Researcher: The target is TsaE, a tRNA threonylcarbamoyladenosine biosynthesis protein from Candidatus Gottesmanbacteria: MPVYITNNQRQTFDLGKKLAPSLQGREVLALYGELGAGKTSLISGIINYFIPSKRVLSPTFIIVRHYYPRNKPVKKIIHADLYRLNKLIEISGLGLTEYFNNPSTVMLIEWADRMKKLLPTKRTDIFFKIKSENTREIKIEFNSLNPLN

The starting design is a 92-residue minibinder: MSEMERELSRAFREFREKLRRSKDIAELMRALSRFNEQVSRILHKYGADDDIYIVVFYYAFLLLNSHELGEDMFDDELAYLSENFPEYLRLQ

Predicted complex (target, then binder):
């Protein structure tokens, strides 16, 4: 289970760009961590690998945003931010689970603990910790085998 | 009206109709999710600017919250957007 230390927002972005080439489609990346821990910066790096110079903001207010890269294995990226939702009925209503089986879709979910049992068992879990003002610890569990919630 | 604007106008009308018919929060969230996907596809098809994307989704957010919180909660914001943005944002 790799653990990364970043010392500024740009390094977290660059980590996202470093991880992106491994994404082939069907991946669900579940991001956990407090506000300001670097989740959106990592996601911005991932999306910018596929769509260079794309302005990526957390979709906190609209909850879900879709991107259409031209990379052949990945044709759609879905960025969700569940920060504003706390009821499972609200989250299930979004219909995110309908995309888990799409072979050319990658899903990036901020505040993924809000999904509870709606998360697929085959996923990547990314845990963010604030270690100091500028330092973040980012722990990545590929192909997680965590029990269903 | 451009073809993009025509498609966005249709998307907004469909979204508003779905909001009016929704009976619970799950249906509202479904309507929002479908709308976000539809608008994203339209903007991508026509190579539209990210600024237009942000305005379109902010307007959709205001409509959703007005439906849940009462129409007058955001009347000033909705009127401003309706008066100062392309026809596809003028729903009244």
């Amino acid at each position: 289970m790799p653990v990364y230390i970043t010392n500024n927002q740009r390094q977290t972005f660059d980590l996202g760009k470093k991880l992106a080439p491994s994404l082939q489609g069907r991946e669900v990346l579940a991001l956990y961590g407090e506000l300001g821990a670097g989740k959106t910066s990592l996601i911005s790096g991932i999306i910018n690998y596929f769509i260079p110079s794309k302005r990526v903001l957390s979709p906190t207010f609209i909850i879900v945003r879709h991107y259409y890269p031209r990379n052949k294995p990945v044709k759609k990226i879905i960025h969700a931010d569940l920060y504003r939702l706390n009821k499972l009925i609200e989250i299930s209503g979004l219909g995110l689970t309908e995309y888990f089986n799409n072979p050319s879709t990658v899903m990036l979910i901020e505040w993924a603990d809000r999904m509870k049992k709606l998360l697929p068992t085959k996923r990547t879990d990314i845990f963010f910790k604030i270690k100091s003002e500028n330092t973040r610890e980012i722990k990545i569990e590929f192909n997680s085998l965590n029990p269903l919630n | 009206m451009s073809e993009m604007e025509r498609e966005l106008s249709r998307a907004f009308r469909e979204f508003r109709e779905k909001l009016r018919r929704s009976k619970d929060i799950a249906e509202l969230m479904r309507a929002l999710s479908r709308f976000n996907e539809q608008v994203s596809r339209i903007l991508h098809k026509y190579g539209a600017d990210d600024d237009i994307y942000i305005v379109v989704f902010y307007y959709a957010f205001l409509l959703l919250n007005s439906h849940e919180l009462g129409e007058d909660m955001f009347d000033d914001e909705l009127a401003y957007l309706s008066e100062n943005f392309p026809e596809y944002l003028r729903l009244q």

How does it sit?

Modeller: Its second helix runs from the target's Ile89 and Leu94 to His66 and Tyr68, while its third meets the target's Phe61, Ile62 and several basic residues. All structures and outcomes here are computed, with none checked by experiment.

Researcher: Take R30E+S40A. The binder's Arg30 pairs with the target's Glu98 and hydrogen-bonds to the Gly93 backbone; its Ser40 rests on target His66.

Modeller: This mutant is predicted to weaken binding, and its placement is uncertain. Glutamate could repel Glu98, though either substitution may be responsible.

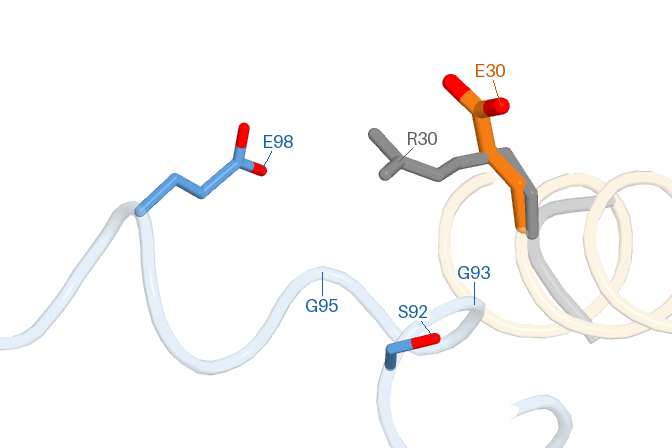
R30E near target Gly93 and Glu98, with the old side chain gray, the new one orange and target residues blue. Throughout, dashed lines are the polar contacts of just the one model drawn; a bond that most other predictions lack is treated as absent in the text.

Researcher: And F57Q, where the binder's phenylalanine lies against target Ile62?

Modeller: No real change is expected. Glutamine touches the target's Phe61 and Ile62, so a ring seems dispensable here. The starting design remains the current lead.

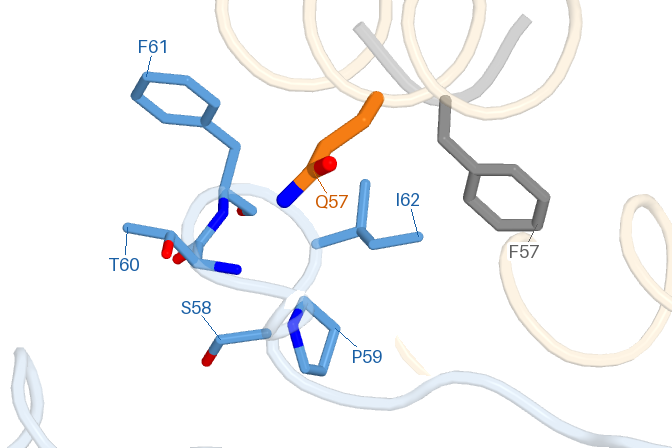
F57Q beside target Phe61 and Ile62.

Researcher: D51Q removes the binder's salt bridge to target Arg55.

Modeller: Predicted binding stays about level. Glutamine finds no lasting partner, suggesting that this charge pair contributes little.

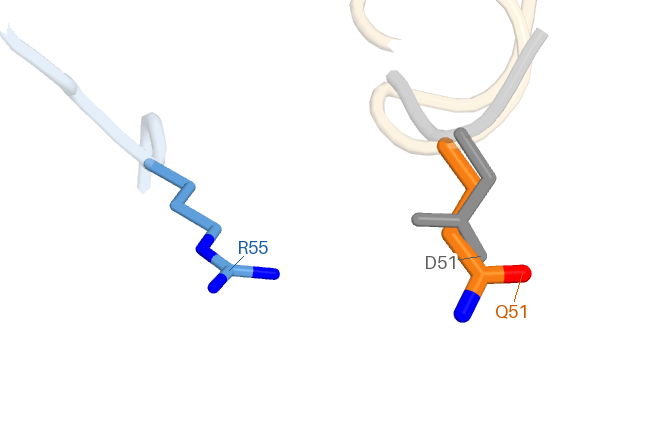
D51Q and target Arg55.

Researcher: What about E37Q+F61L? The binder's Glu37 bridges to target Lys76, hydrogen-bonds to Tyr99 and lies against His66 and Tyr99. Its Phe61 touches the target's Phe61 and Arg84.

Modeller: The pair is expected to hurt, leaving no reliable pose. Losing the charge facing Lys76 could matter, but so could losing the ring.

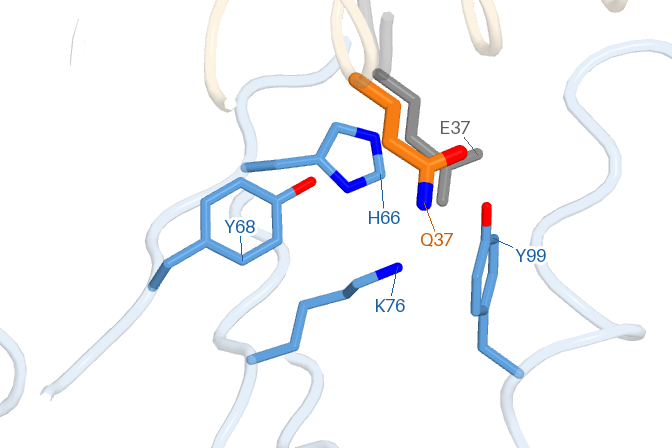
E37Q among target His66, Lys76 and Tyr99.

Researcher: Consider I25V+D50N. The binder's Ile25 touches target Ile89 and Glu90, and its Asp50 pairs with target Lys54 and Arg65.

Modeller: The prediction is essentially unchanged. Valine keeps the same partners, and asparagine hydrogen-bonds to Lys54. A new bridge from binder Glu77 to target Arg84 may offset the lost ones.

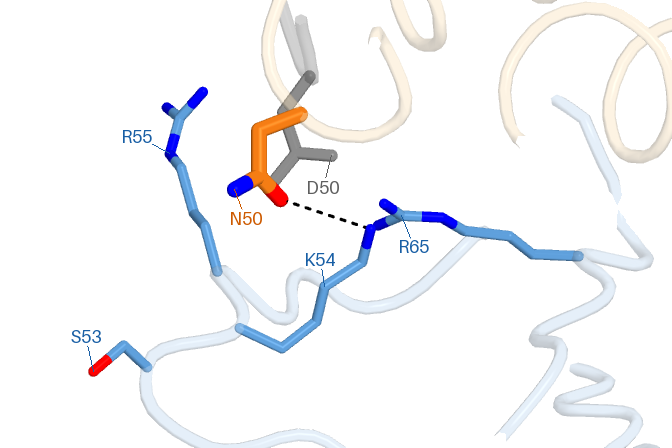
D50N near target Lys54 and Arg65.

Researcher: E37D shortens the binder's acid facing target Lys76 and Tyr99.

Modeller: That is predicted to weaken binding, with no dependable placement. Since the charge is preserved, reach may matter, or aspartate's poorer fit in a helix.

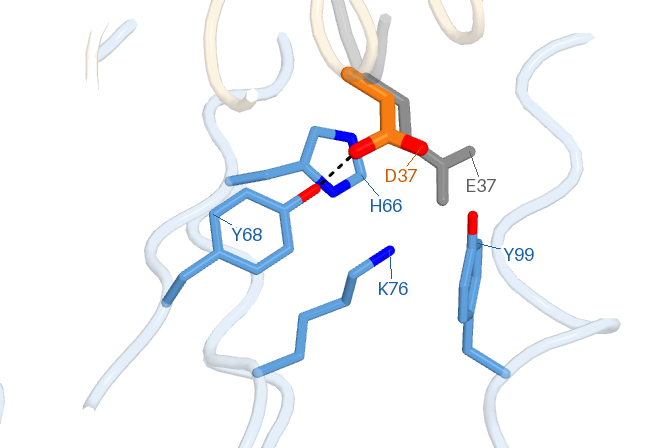
E37D with target His66, Lys76 and Tyr99.

Researcher: How does R41I fare? The binder's arginine leans on target Tyr68.

Modeller: It is expected to make little difference. Isoleucine leans on the same ring, so the positive charge appears unnecessary.

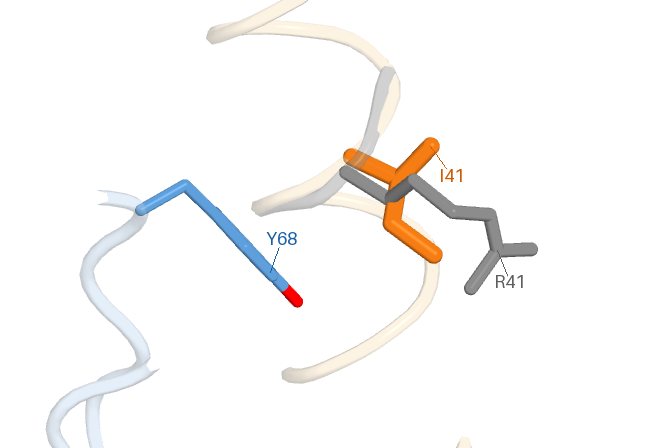
R41I beside target Tyr68.

Researcher: In S33W+Y53K, the binder's Ser33 touches target Leu94 and hydrogen-bonds to its backbone, while its Tyr53 lies along target Arg65 and hydrogen-bonds to it.

Modeller: Binding is predicted to weaken sharply, and the pose is unresolved. Tryptophan may be too bulky for serine's space, and lysine may repel Arg65; their effects cannot be separated.

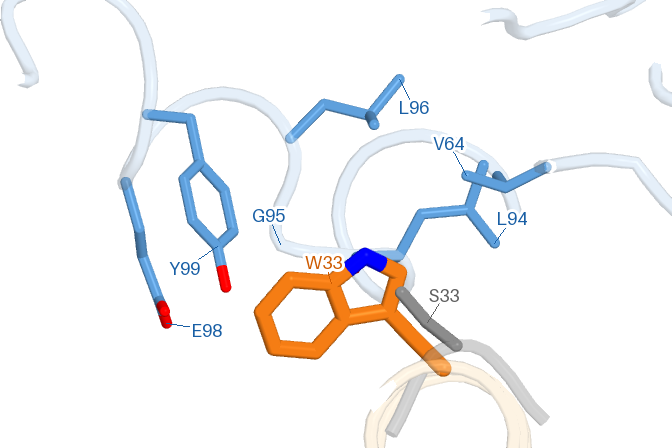
S33W near target Leu94, Glu98 and Tyr99.

Researcher: E37P+Y53F changes the binder's partners for target Lys76, Tyr99 and Arg65.

Modeller: This is expected to hurt badly, with no trustworthy pose. Proline removes the acid and tends to disrupt helices, a plausible cause, though the phenylalanine is not isolated.

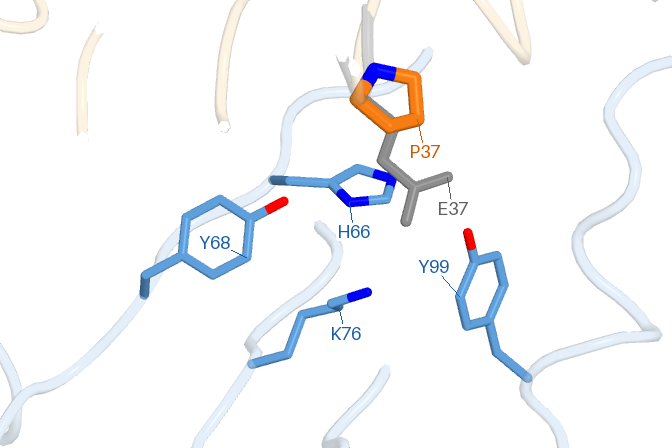
E37P among target His66, Lys76 and Tyr99.

Researcher: What of A26E+Y53R? The binder's Ala26 touches target Ile89, and its Tyr53 meets target Arg65.

Modeller: Together they are predicted to weaken binding, and the placement is doubtful. An acid beside hydrophobic Ile89 or an arginine beside Arg65 could each be unfavorable. The current lead is still the start.

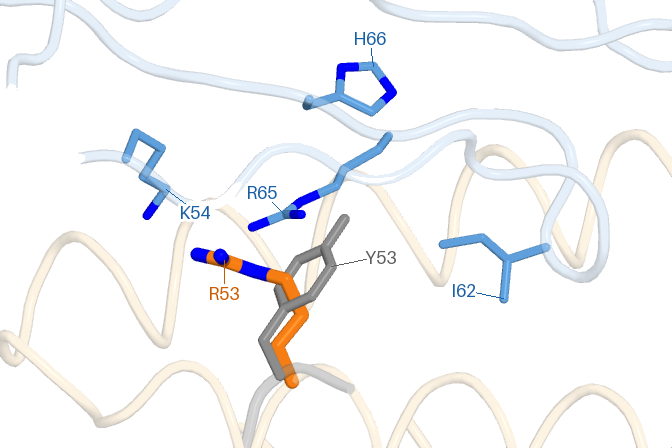
Y53R, laid onto the earlier design's pose, near target Ile62 and Arg65.

Researcher: R41E reverses the charge of the binder residue against target Tyr68.

Modeller: It is expected to help, and becomes the current lead. Glutamate only grazes Tyr68, and binder Tyr53 loses its hydrogen bond to target Arg65, so the contacts do not explain the gain.

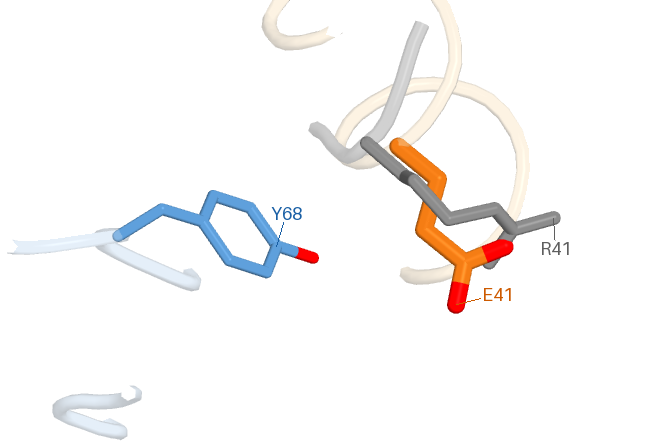
R41E beside target Tyr68.

Researcher: Now M29Y+L89V. The binder's Met29 nestles among target Leu85, Glu90, Gly93 and Leu94; its Leu89 has no consistent target contact.

Modeller: Predicted binding hardly moves, so neither is kept. Tyrosine reaches target Ile63 but leaves Gly93, valine stays clear of the target, and binder Asp51 gains a bridge to target Arg65. These changes may balance out.

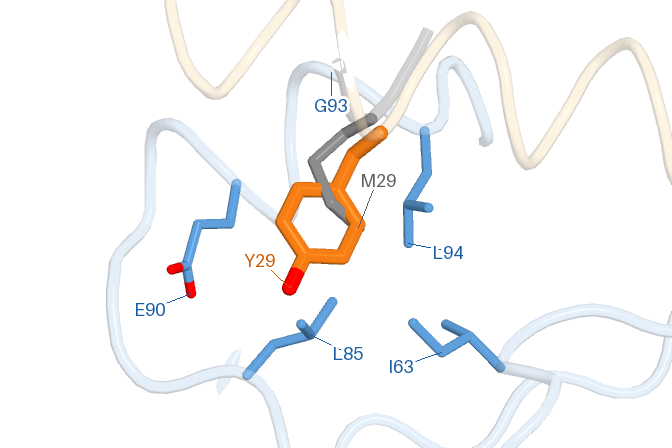
M29Y among target Ile63, Leu85, Glu90 and Leu94.

Researcher: And M29Y+I54A? Besides that methionine, it replaces the binder's Ile54, which just brushes target Leu57 and Arg65.

Modeller: This mutant is expected to hurt considerably. Tyrosine has the same partners as in the previous mutant, while alanine makes no lasting contact. Ile54 may provide support beyond its light contacts, but it is not changed alone.

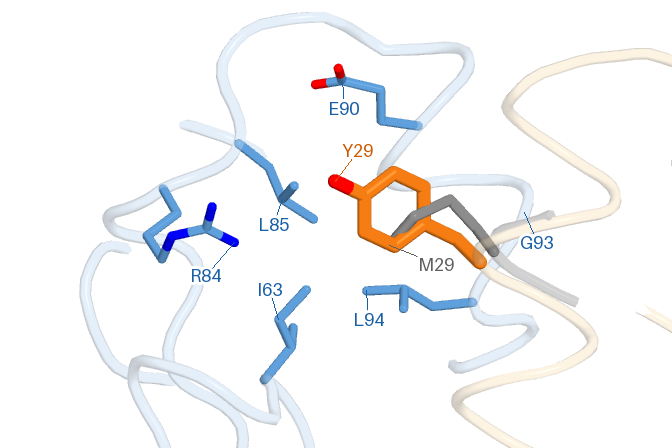
M29Y with target Ile63, Arg84, Leu85 and Leu94.

Researcher: Take Y53F+F57M. In the current lead, binder Tyr53 lies along target Arg65 and hydrogen-bonds to the His66 backbone, while binder Phe57 touches target Ile62.

Modeller: Binding is predicted to strengthen greatly, making this the current lead. Phe53 contacts both Ile62 and Arg65, although Met57 has no stable partner in this model. The binder's Ile54 also reaches Ile62, and its Met73 meets target Glu90. Better hydrophobic packing around Ile62 is a likely reason, with the credit belonging to the pair.

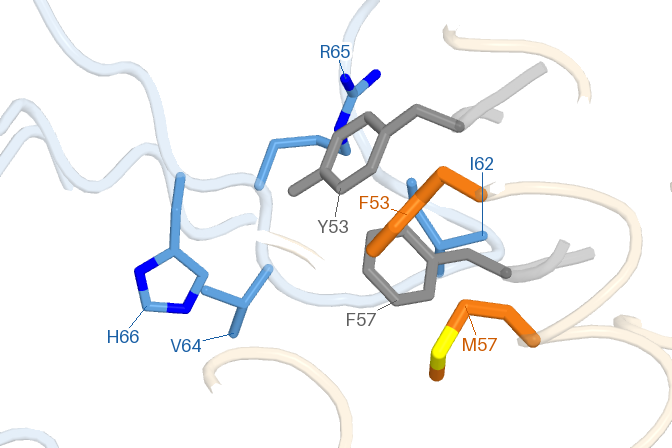
Y53F+F57M near target Ile62, Val64, Arg65 and His66.

Researcher: What does M29Y do alone here, replacing the binder's methionine among target Leu85, Glu90, Gly93 and Leu94?

Modeller: It is predicted to weaken binding substantially. Tyrosine adds target Ile63 to those partners, but the binder's Ile54 and Phe61 leave target Ile62, and its Glu68 comes near the like-charged target Glu90. The ring probably shifts the binder, at a cost that depends on the surrounding sequence, given its neutral showing with L89V.

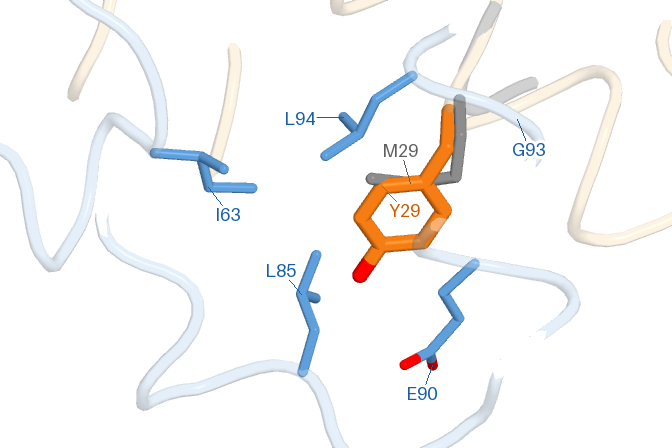
M29Y against target Ile63, Leu85, Glu90, Gly93 and Leu94.

Researcher: E37I puts a hydrophobic residue where the binder's glutamate meets target His66, Lys76 and Tyr99.

Modeller: That is expected to hurt a great deal. Isoleucine retains only His66, and the bridge from binder Arg30 to target Glu98 also disappears. As with aspartate, the result suggests this site needs both glutamate's charge and its length.

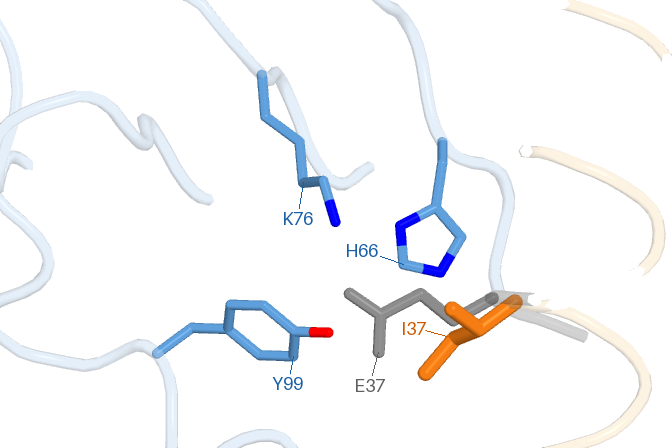
E37I with target His66, Lys76 and Tyr99.

Researcher: And A26Y, enlarging the binder's alanine next to target Ile89?

Modeller: It is predicted to strengthen binding and is carried forward. Tyrosine spreads across the target's Ile89, Ser92 and Gly93, while binder Arg30 gains packing and a hydrogen bond at Gly93. The ring probably covers surface that alanine leaves open.

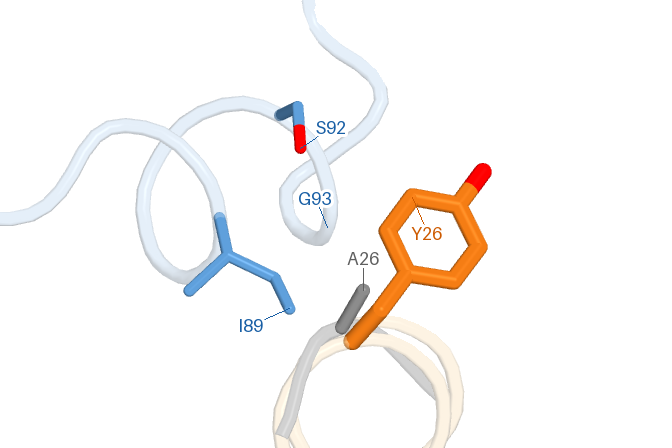
A26Y against target Ile89, Ser92 and Gly93.

Researcher: Which design is best overall?

Modeller: The one combining A26Y+R41E+Y53F+F57M, predicted to bind far more strongly than the start: MSEMERELSRAFREFREKLRRSKDIYELMRALSRFNEQVSEILHKYGADDDIFIVVMYYAFLLLNSHELGEDMFDDELAYLSENFPEYLRLQ

Its interface is modelled with confidence. Met57 now touches target Ile62, and the binder's fourth helix meets the target's Phe61 and Arg84.

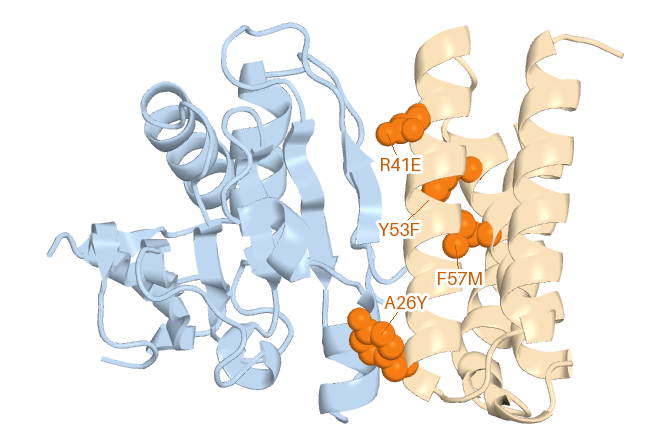
The final complex, target pale blue and binder pale orange, with side chains that differ from the start as orange spheres.

Researcher: What does this target want from a binder?

Modeller: Along the binder's second helix, the predictions favor glutamate at 37 for target Lys76 and Tyr99, flexible methionine at 29 near target Leu94, and tyrosine at 26 over target Ile89. Glutamate is also preferred at 41, for unclear reasons. On less direct evidence, they favor keeping the binder's Arg30 opposite target Glu98 and its small Ser33 against the target backbone.

Around target Ile62, they favor a hydrophobic cluster of binder Phe53, Ile54, Met57 and Phe61, while the charges at binder positions 50 and 51 seem less important. They argue against shortening or neutralizing Glu37 and against tyrosine at 29. Bulk at 33, acids at 26 or 30, positive charge at 53 and alanine at 54 also look risky, though each appears only alongside another substitution.